# Fitting a helical minibinder to a Haloarcula HTH protein

The surface this binder covers, on a helix-turn-helix (HTH) domain-containing protein from Haloarcula, has two neighboring parts. One is a loop rich in glycine and aspartate that leads toward a helix. The other is a stretch of beta strands, where valine, leucine and methionine sit among polar side chains.

Target sequence: MTEDRDSEGGRPREYDENDVLMALRDLDDGSGVRTGEVAERVGCSTRTALRRLSSLEEDGEVESVKVTERMKLWSVIGE

Starting binder, 84 residues: SEAERNRARFIAMFRALYKRLQQIRRARPPKREARRRYRRVVREILREARRFFEAKGIPEDTRREVEEGMRRILEMFLRLLDAQ

Structure prediction before any mutation:
């Protein structure tokens, strides 16, 4: 048995976006989620999390409000 | 530090506002009632924030930024409501 999961780990940027979306869903308790919280859960940089969240927002999957210059709160759209 | 504690307090207020508005939205009241309840919650939290500003001597720039953040949260929820 090999742990080289090329097919699983070979998922490109869409899989990374899905990881971010799932992390946001898990973290969202109704009070909104900060970008850094998503980054910590996924295990990526805050900049990477922001890029993915912004892409998801452009796609209509998530929504944000810029509360201050340095703070956005994110939530999943729908449901 | 005191500055860090103040920032943490403002973050908590934003998240509390967000959560209370989300609870109202999820209860799905009629649109007129939802708008009224949203505005009431914002007024209550703004009142609390202003008392905190006075007690801690928060600079005017920061007060304006916090109040704008609360207004932006309200505006997002009103926009979501109007899209229903």
């Amino acid at each position: 048995m090999t742990e080289d999961r090329d097919s699983e780990g070979g998922r490109p940027r869409e899989y990374d976006e899905n990881d971010v979306l799932m992390a946001l869903r898990d973290l969202d308790d109704g009070s909104g989620v900060r970008t850094g919280e998503v980054a910590e859960r996924v295990g990526c940089s805050t900049r990477t999390a922001l890029r993915r969240l912004s892409s998801l927002e452009e796609d209509g999957e998530v929504e944000s409000v810029k509360v201050t210059e340095r703070m956005k709160l994110w939530s999943v759209i729908g449901e | 530090s005191e500055a860090e504690r103040n920032r943490a307090r403002f973050i908590a207020m934003f998240r509390a506002l967000y959560k209370r508005l989300q609870q109202i939205r999820r209860a799905r009241p009629p649109k007129r009632e939802a708008r009224r309840r949203y505005r009431r919650v914002v007024r209550e939290i703004l009142r609390e924030a202003r008392r905190f500003f006075e007690a801690k001597g928060i600079p005017e720039d920061t007060r304006r930024e916090v109040e704008e953040g609360m207004r932006r949260i309200l505006e997002m929820f009103l926009r979501l409501l109007d899209a229903q």

The binder meets this surface with its first and third helices. Helix 1 spans the target's Gly30–Arg34 loop and strand residues such as Met71 and Leu73, while helix 3 follows the target from Glu63 to Glu69.

None of these binders has been made or tested, so every structure and binding effect is a prediction. Each candidate adds mutations to the working design, the best sequence so far, and is compared with it.

## Arg15→Tyr and Leu80→Gln

With Arg15→Tyr in helix 1 and Leu80→Gln in helix 3, computed binding goes up. Arg15 hydrogen-bonds to the target's Ser31 and Gly32 backbone and forms a salt bridge with Glu37. Tyrosine instead lies against Ser31, Met71 and Leu73 and hydrogen-bonds to Arg34. At binder position 80, leucine only grazes the target's Glu63, whereas glutamine's amide hydrogen-bonds to it. Either mutation could be responsible, and both enter the working design.

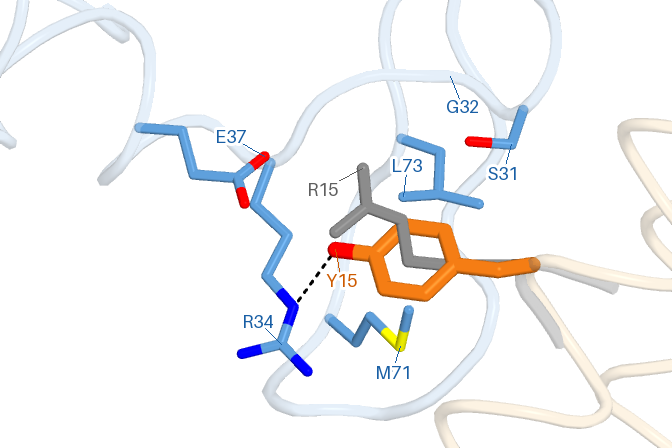
Arg15→Tyr near the target's Arg34, Glu37 and Met71, with the old side chain gray, the new one orange and target residues blue. Dashes in these pictures mark polar contacts in a single prediction; only those that persist from model to model count as bonds in the text.

## Phe14→Tyr, Tyr18→His and Arg40→Glu

Combining Phe14→Tyr, Tyr18→His and Arg40→Glu sends computed binding sharply down, leaving no reliable model of the complex. In the working design, Phe14 rests on the target's Val67, Thr68 and Met71, while Tyr18 bridges loop and strands and hydrogen-bonds to Ser75. Binder residue 40, in helix 2, has no lasting target contact. The aromatic swaps are thus the likelier culprits, though neither is isolated.

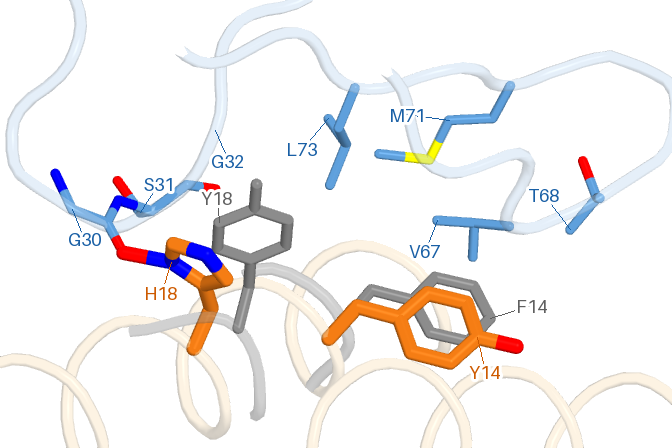
Phe14→Tyr and Tyr18→His with the target's Ser31, Val67, Met71 and Leu73.

## Phe14→Glu

Phe14→Glu alone brings computed binding far down, and the binder's placement becomes uncertain. A carboxylate replaces the ring covering the target's Val67, Thr68 and Met71. Burying a charge against this largely nonpolar patch is probably costly.

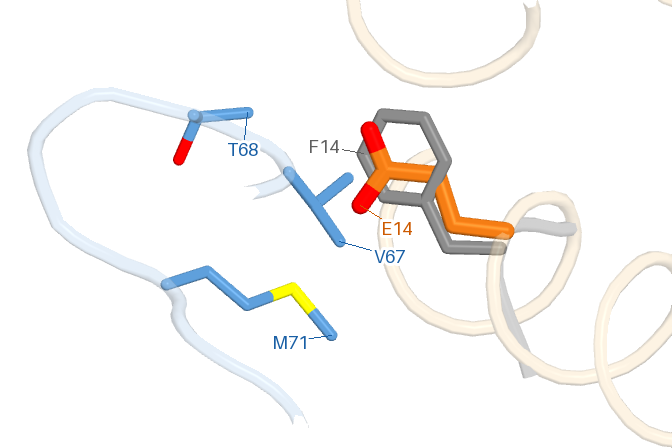
Phe14→Glu, overlaid on the earlier design's pose, beside the target's Val67, Thr68 and Met71.

## Tyr15→Arg

Reversing one earlier mutation with Tyr15→Arg leaves computed binding about level. Arginine recovers its bonds to the target's Gly32 backbone and Glu37, while the binder's Phe14 loses touch with Met71 and its Lys19 gives up a salt bridge to Asp29. Tyrosine's packing and arginine's charge pairing seem comparably useful here. The working design keeps Tyr15.

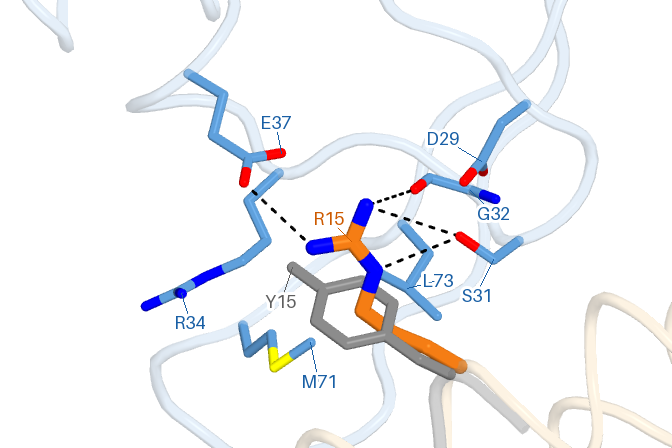
Tyr15→Arg among the target's Gly32, Arg34, Glu37 and Met71.

## Tyr18→Lys, Arg28→Tyr and Gly69→Ser

Computed binding goes down steeply with Tyr18→Lys, Arg28→Tyr and Gly69→Ser, and no dependable pose emerges. Lysine removes the ring that covers the target's Val65 and Leu73. Tyrosine replaces a binder loop arginine that hydrogen-bonds to the backbone of the target's Glu79, and serine adds bulk where helix 3 passes the target's Val67. Any of these could contribute.

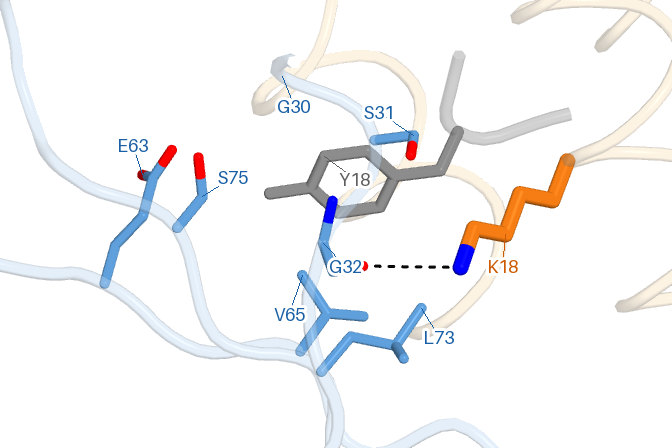
Tyr18→Lys with the target's Ser31, Val65, Leu73 and Ser75.

## Lys19→Pro and Arg26→Gln

The pair Lys19→Pro and Arg26→Gln drives computed binding far down, with no trustworthy pose. Lys19 lies along the target's Gly30 and Ser31 and pairs with Asp29, whereas Arg26 just brushes Gly30. Proline lacks the backbone NH that a helix relies on, so distortion of helix 1 is plausible, although the glutamine cannot be cleared.

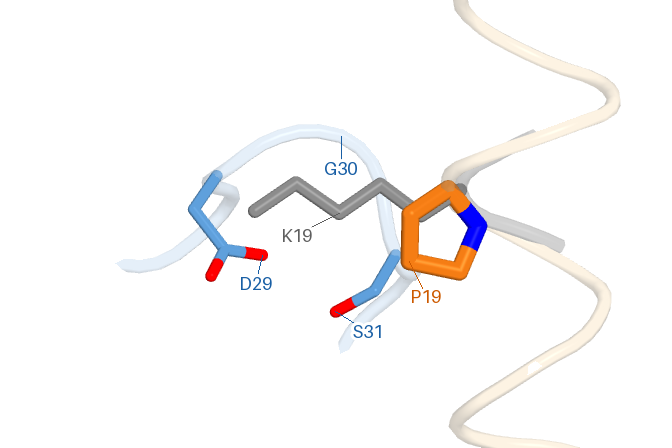
Lys19→Pro, overlaid on the earlier design's pose, by the target's Asp29, Gly30 and Ser31.

## Ile73→Leu

After Ile73→Leu, computed binding goes down by a wide margin and the complex cannot be modelled with confidence. Isoleucine in helix 3 fits against the target's Val65 and Val67. Leucine has the same size and similar hydrophobicity but branches farther from the backbone, which suggests that shape matters here.

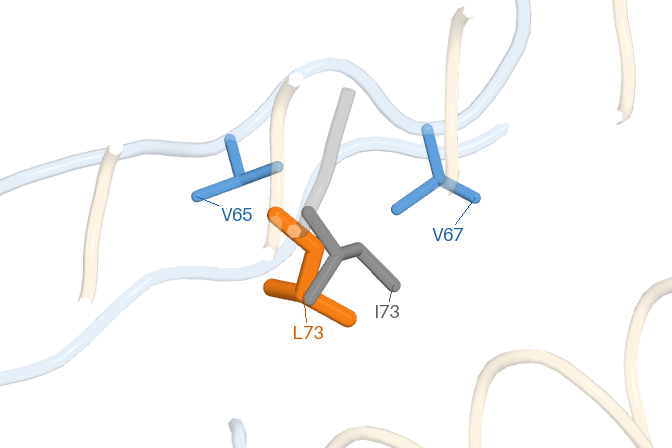
Ile73→Leu opposite the target's Val65 and Val67.

## Arg72→Val

With Arg72→Val, computed binding goes down heavily, again without a settled pose. The binder's arginine reaches from helix 3 to hydrogen-bond with the backbone of the target's Lys66. Valine cannot make that bond and is also less comfortable in a helix, and both effects may count.

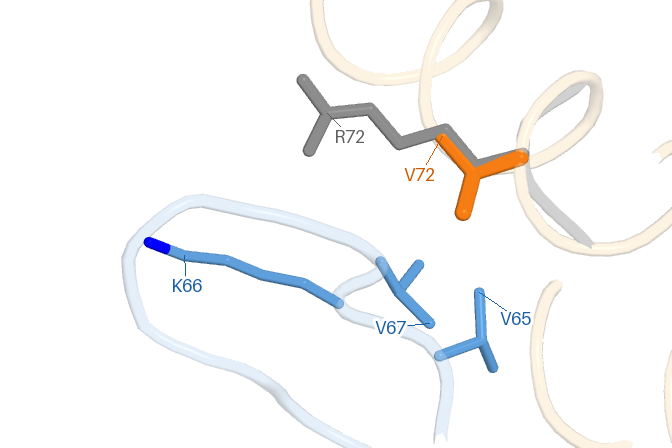
Arg72→Val, overlaid on the earlier design's pose, near the target's Val65, Lys66 and Val67.

## Ile11→Trp and Lys19→Leu

Together, Ile11→Trp and Lys19→Leu take computed binding a long way down. Tryptophan keeps isoleucine's contact with the target's Met71 and also reaches Arg34. Leucine stays against the target's Gly30 and Ser31 but cannot pair with Asp29, and the binder's Tyr15 comes away from Met71. These modest shifts do not readily explain so large a loss.

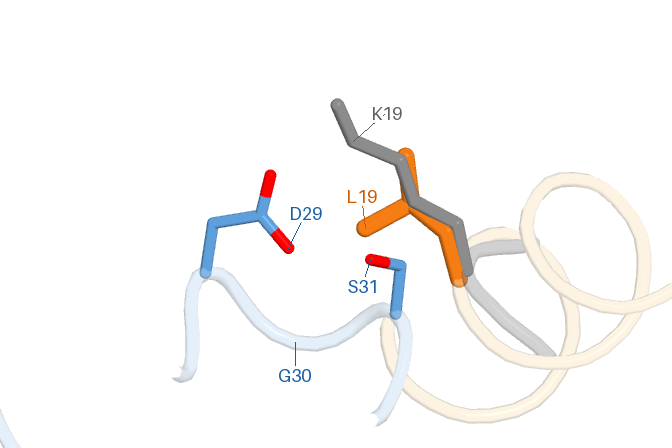
Lys19→Leu beside the target's Asp29, Gly30 and Ser31.

## Gly69→Val

Gly69→Val pushes computed binding sharply down and leaves the pose unresolved. The binder's glycine only skims the target's Val67, but a small contact need not mean spare room. Having no side chain may let helix 3 approach the strand closely, which would also fit the loss with the earlier serine-containing candidate.

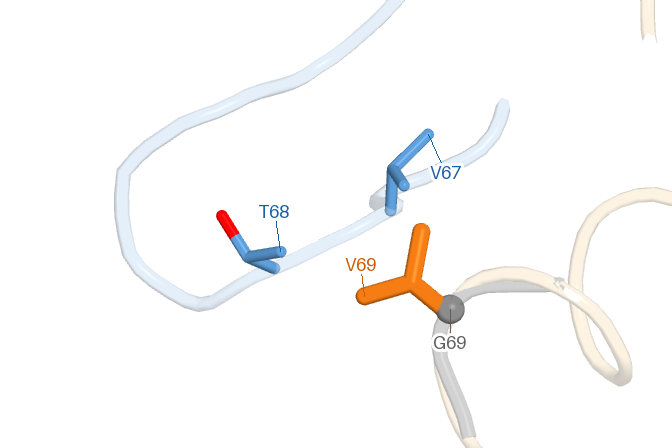
Gly69→Val, overlaid on the earlier design's pose, facing the target's Val67 and Thr68.

## Phe14→Leu and Tyr15→Trp

For Phe14→Leu with Tyr15→Trp, computed binding goes far down. Leucine retains only the target's Val67, giving up Thr68 and Met71. Tryptophan spreads over the target's Gly30–Gly32, Val65, Leu73 and Ser75, and hydrogen-bonds to the Gly30 backbone. Much of that is the territory of the binder's Tyr18, which leaves Ser31, Gly32 and Leu73 and meets Glu63. The binder appears to slide into a less favorable position.

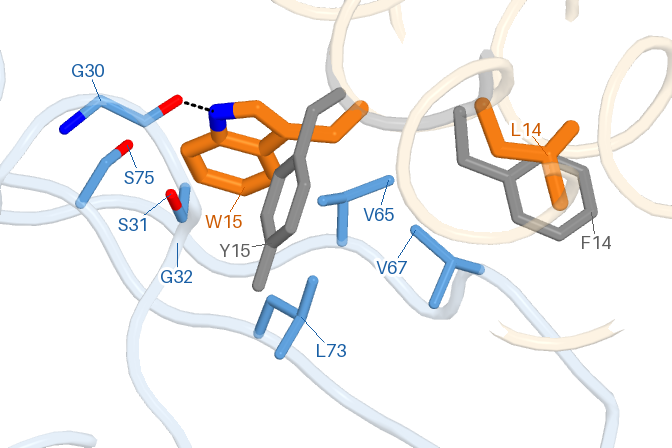
Phe14→Leu and Tyr15→Trp, with the old binder overlaid on the new pose, near the target's Gly30, Val65, Val67 and Leu73.

## Tyr15→Arg, Arg40→Glu and Ile45→Lys

When Tyr15→Arg comes with Arg40→Glu and Ile45→Lys, computed binding goes up. Arg15 hydrogen-bonds to the target's Ser31 and Gly32 backbone, pairs with Glu37 and touches Leu73. The binder's Gln22 gains a hydrogen bond to the target's Gly30 backbone, while its Lys19 lets go of Asp29.

Binder positions 40 and 45, in helix 2, make no persistent target contact before or after. Since Tyr15→Arg alone is neutral, they may help indirectly, perhaps through the binder's fold or surface charge. All three mutations join the working design.

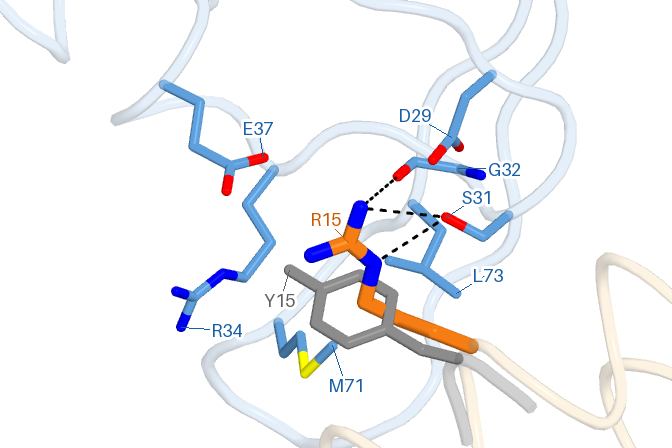
Tyr15→Arg with the target's Ser31, Gly32, Glu37 and Leu73.

## Tyr18→Trp

Tyr18→Trp makes little difference to computed binding. Tryptophan still covers the target's Ser31, Val65, Leu73 and Ser75, trading Gly32 and the Ser75 hydrogen bond for contact with Ser64. Given the losses with the histidine and lysine candidates, a large aromatic face may matter more than that bond. Tyr18 stays.

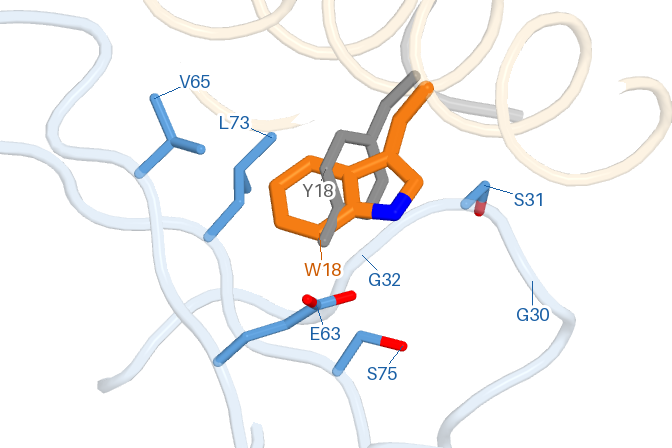
Tyr18→Trp against the target's Ser31, Val65, Leu73 and Ser75.

## Glu65→Lys

Computed binding holds roughly steady with Glu65→Lys. The binder's glutamate leans on the target's Thr68, and lysine finds no regular partner. Tolerance of a charge reversal suggests that this spot on helix 3 contributes little. The working design retains Glu65.

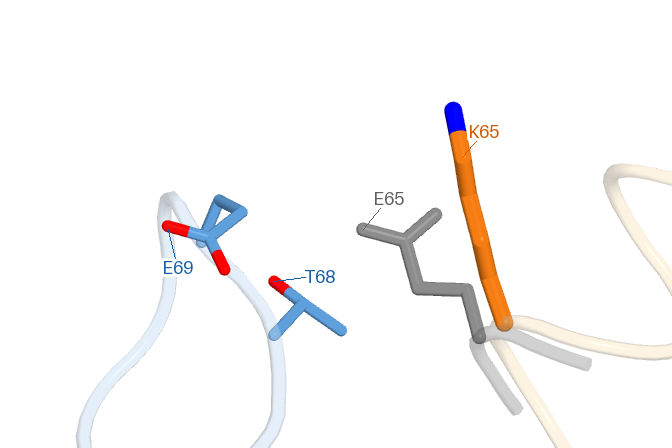
Glu65→Lys near the target's Thr68 and Glu69.

## Arg25→Leu

Arg25→Leu makes computed binding go down. In the working design, this helix 1 arginine forms a salt bridge with the target's Glu63, while leucine has no sustained contact. The binder's Gln22 also loses its bond to the target's Gly30. New contacts elsewhere, including a salt bridge from the binder's Arg26 to the target's Asp28, apparently do not compensate.

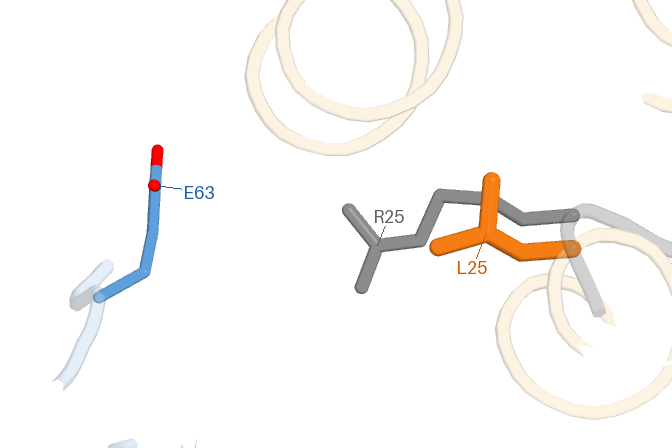
Arg25→Leu and the target's Glu63.

## Gln22→Ile and Arg25→Met

With Gln22→Ile and Arg25→Met, computed binding goes down a great deal. Isoleucine touches the target's Gly30 but cannot replace glutamine's hydrogen bond to its backbone. Methionine settles on the target's Ile77 instead of pairing with Glu63. Nonpolar contact seems a poor substitute here, even with extra hydrogen bonds elsewhere, though each mutation's share is unknown.

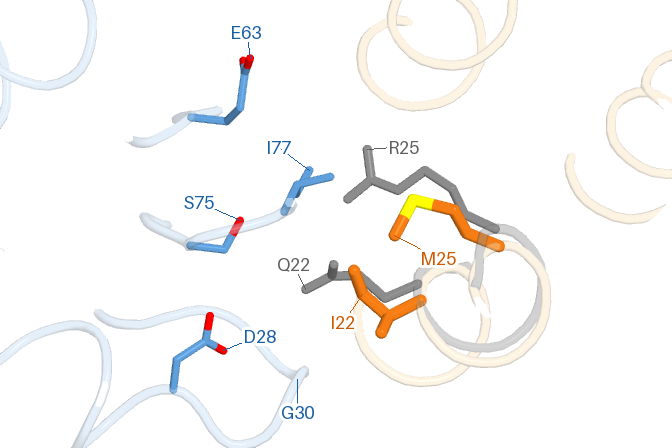
Gln22→Ile and Arg25→Met with the target's Gly30, Glu63 and Ile77.

## Met76→Phe

Met76→Phe moves computed binding up. Methionine in helix 3 touches only the target's Val65, whereas phenylalanine extends along Glu63, Ser64 and Val65. A broad, rigid ring probably covers this strand better, enough to outweigh small losses such as the bond from the binder's Gln22 to the target's Gly30. Phe76 is carried into the working design.

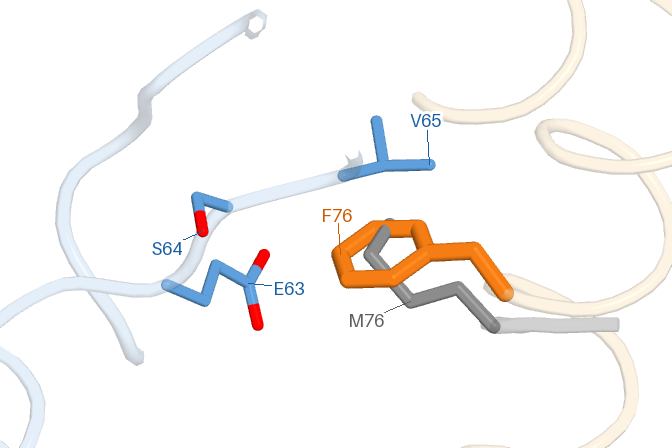
Met76→Phe along the target's Glu63, Ser64 and Val65.

## Lys19→Val

Computed binding goes down with Lys19→Val. Both side chains lie against the target's Gly30 and Ser31, but with valine the binder's Arg15 loses its hydrogen bonds to Ser31 and the Gly32 backbone. Valine may shift how helix 1 meets the loop. Like proline and leucine before it, it also removes a positive charge near an acidic stretch. Lys19 remains.

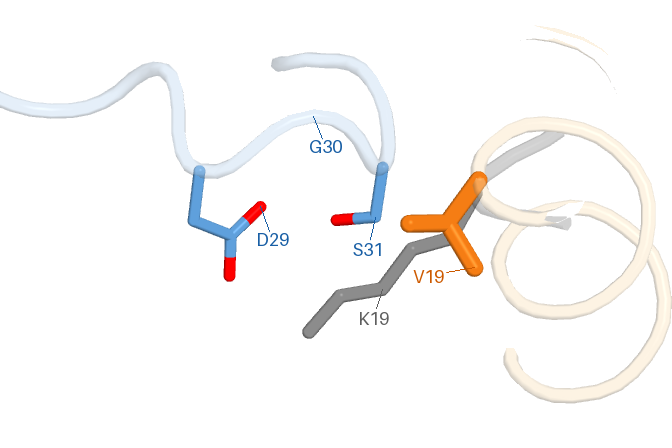
Lys19→Val next to the target's Asp29, Gly30 and Ser31.

## Gln80→Leu

Restoring the starting residue with Gln80→Leu leaves computed binding essentially unchanged. In this background, both side chains merely graze the target's Glu63, so the hydrogen bond seen when glutamine first arrives does not look essential. Gln80 is kept.

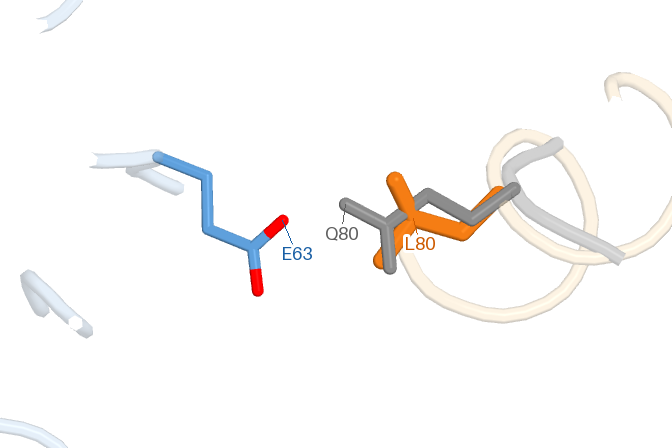
Gln80→Leu beside the target's Glu63.

## The resulting binder

The best design overall is the Met76→Phe candidate. It differs from the start by Arg40→Glu, Ile45→Lys, Met76→Phe and Leu80→Gln, with position 15 back at arginine. Its computed binding is far above the start's, and its interface is modelled with confidence.

Final sequence: SEAERNRARFIAMFRALYKRLQQIRRARPPKREARRRYREVVREKLREARRFFEAKGIPEDTRREVEEGMRRILEFFLRQLDAQ

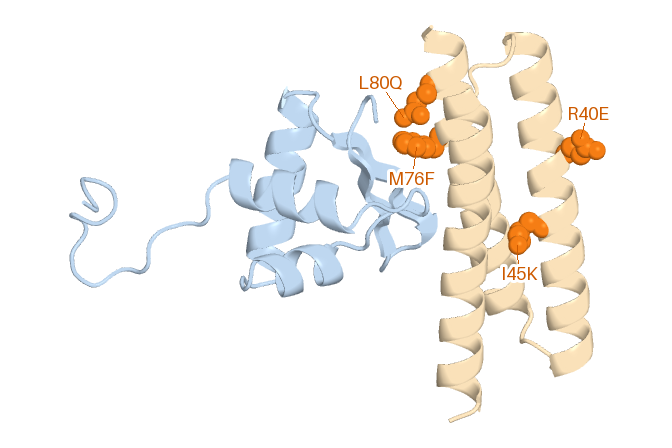
The final complex, with the target pale blue, the binder pale orange and side chains that differ from the start as orange spheres.

## What this target wants from a binder

Over the target's strands, the predictions favor closely fitted aromatic and nonpolar side chains. The binder's Phe14 covers Val67, Thr68 and Met71, with its Ile11 alongside. A large aromatic at binder position 18, tyrosine or tryptophan, spans Ser31, Val65 and Leu73. On helix 3, the preferred residues are Ile73 against the target's Val67, Phe76 along Glu63–Val65, and glycine at position 69.

Around that core, the models favor long, positively charged side chains. The binder's Arg15 bonds to the target's loop and Glu37, although tyrosine serves comparably. Its Lys19 lies along the loop, and its Arg25 pairs with Glu63. Arg72 is worth keeping over valine, even though its hydrogen bond is absent from the final model. Binder positions 65 and 80 tolerate the swaps tried, while Glu40 and Lys45 are favored only as part of a combination.

The predictions argue against a negative charge at binder position 14, valine at 69, leucine at 73, and nonpolar replacements for Lys19 or Arg25. Extra bulk calls for care too, since both candidates with tryptophan at 11 or 15 lose much of their computed binding, though each carries a second mutation.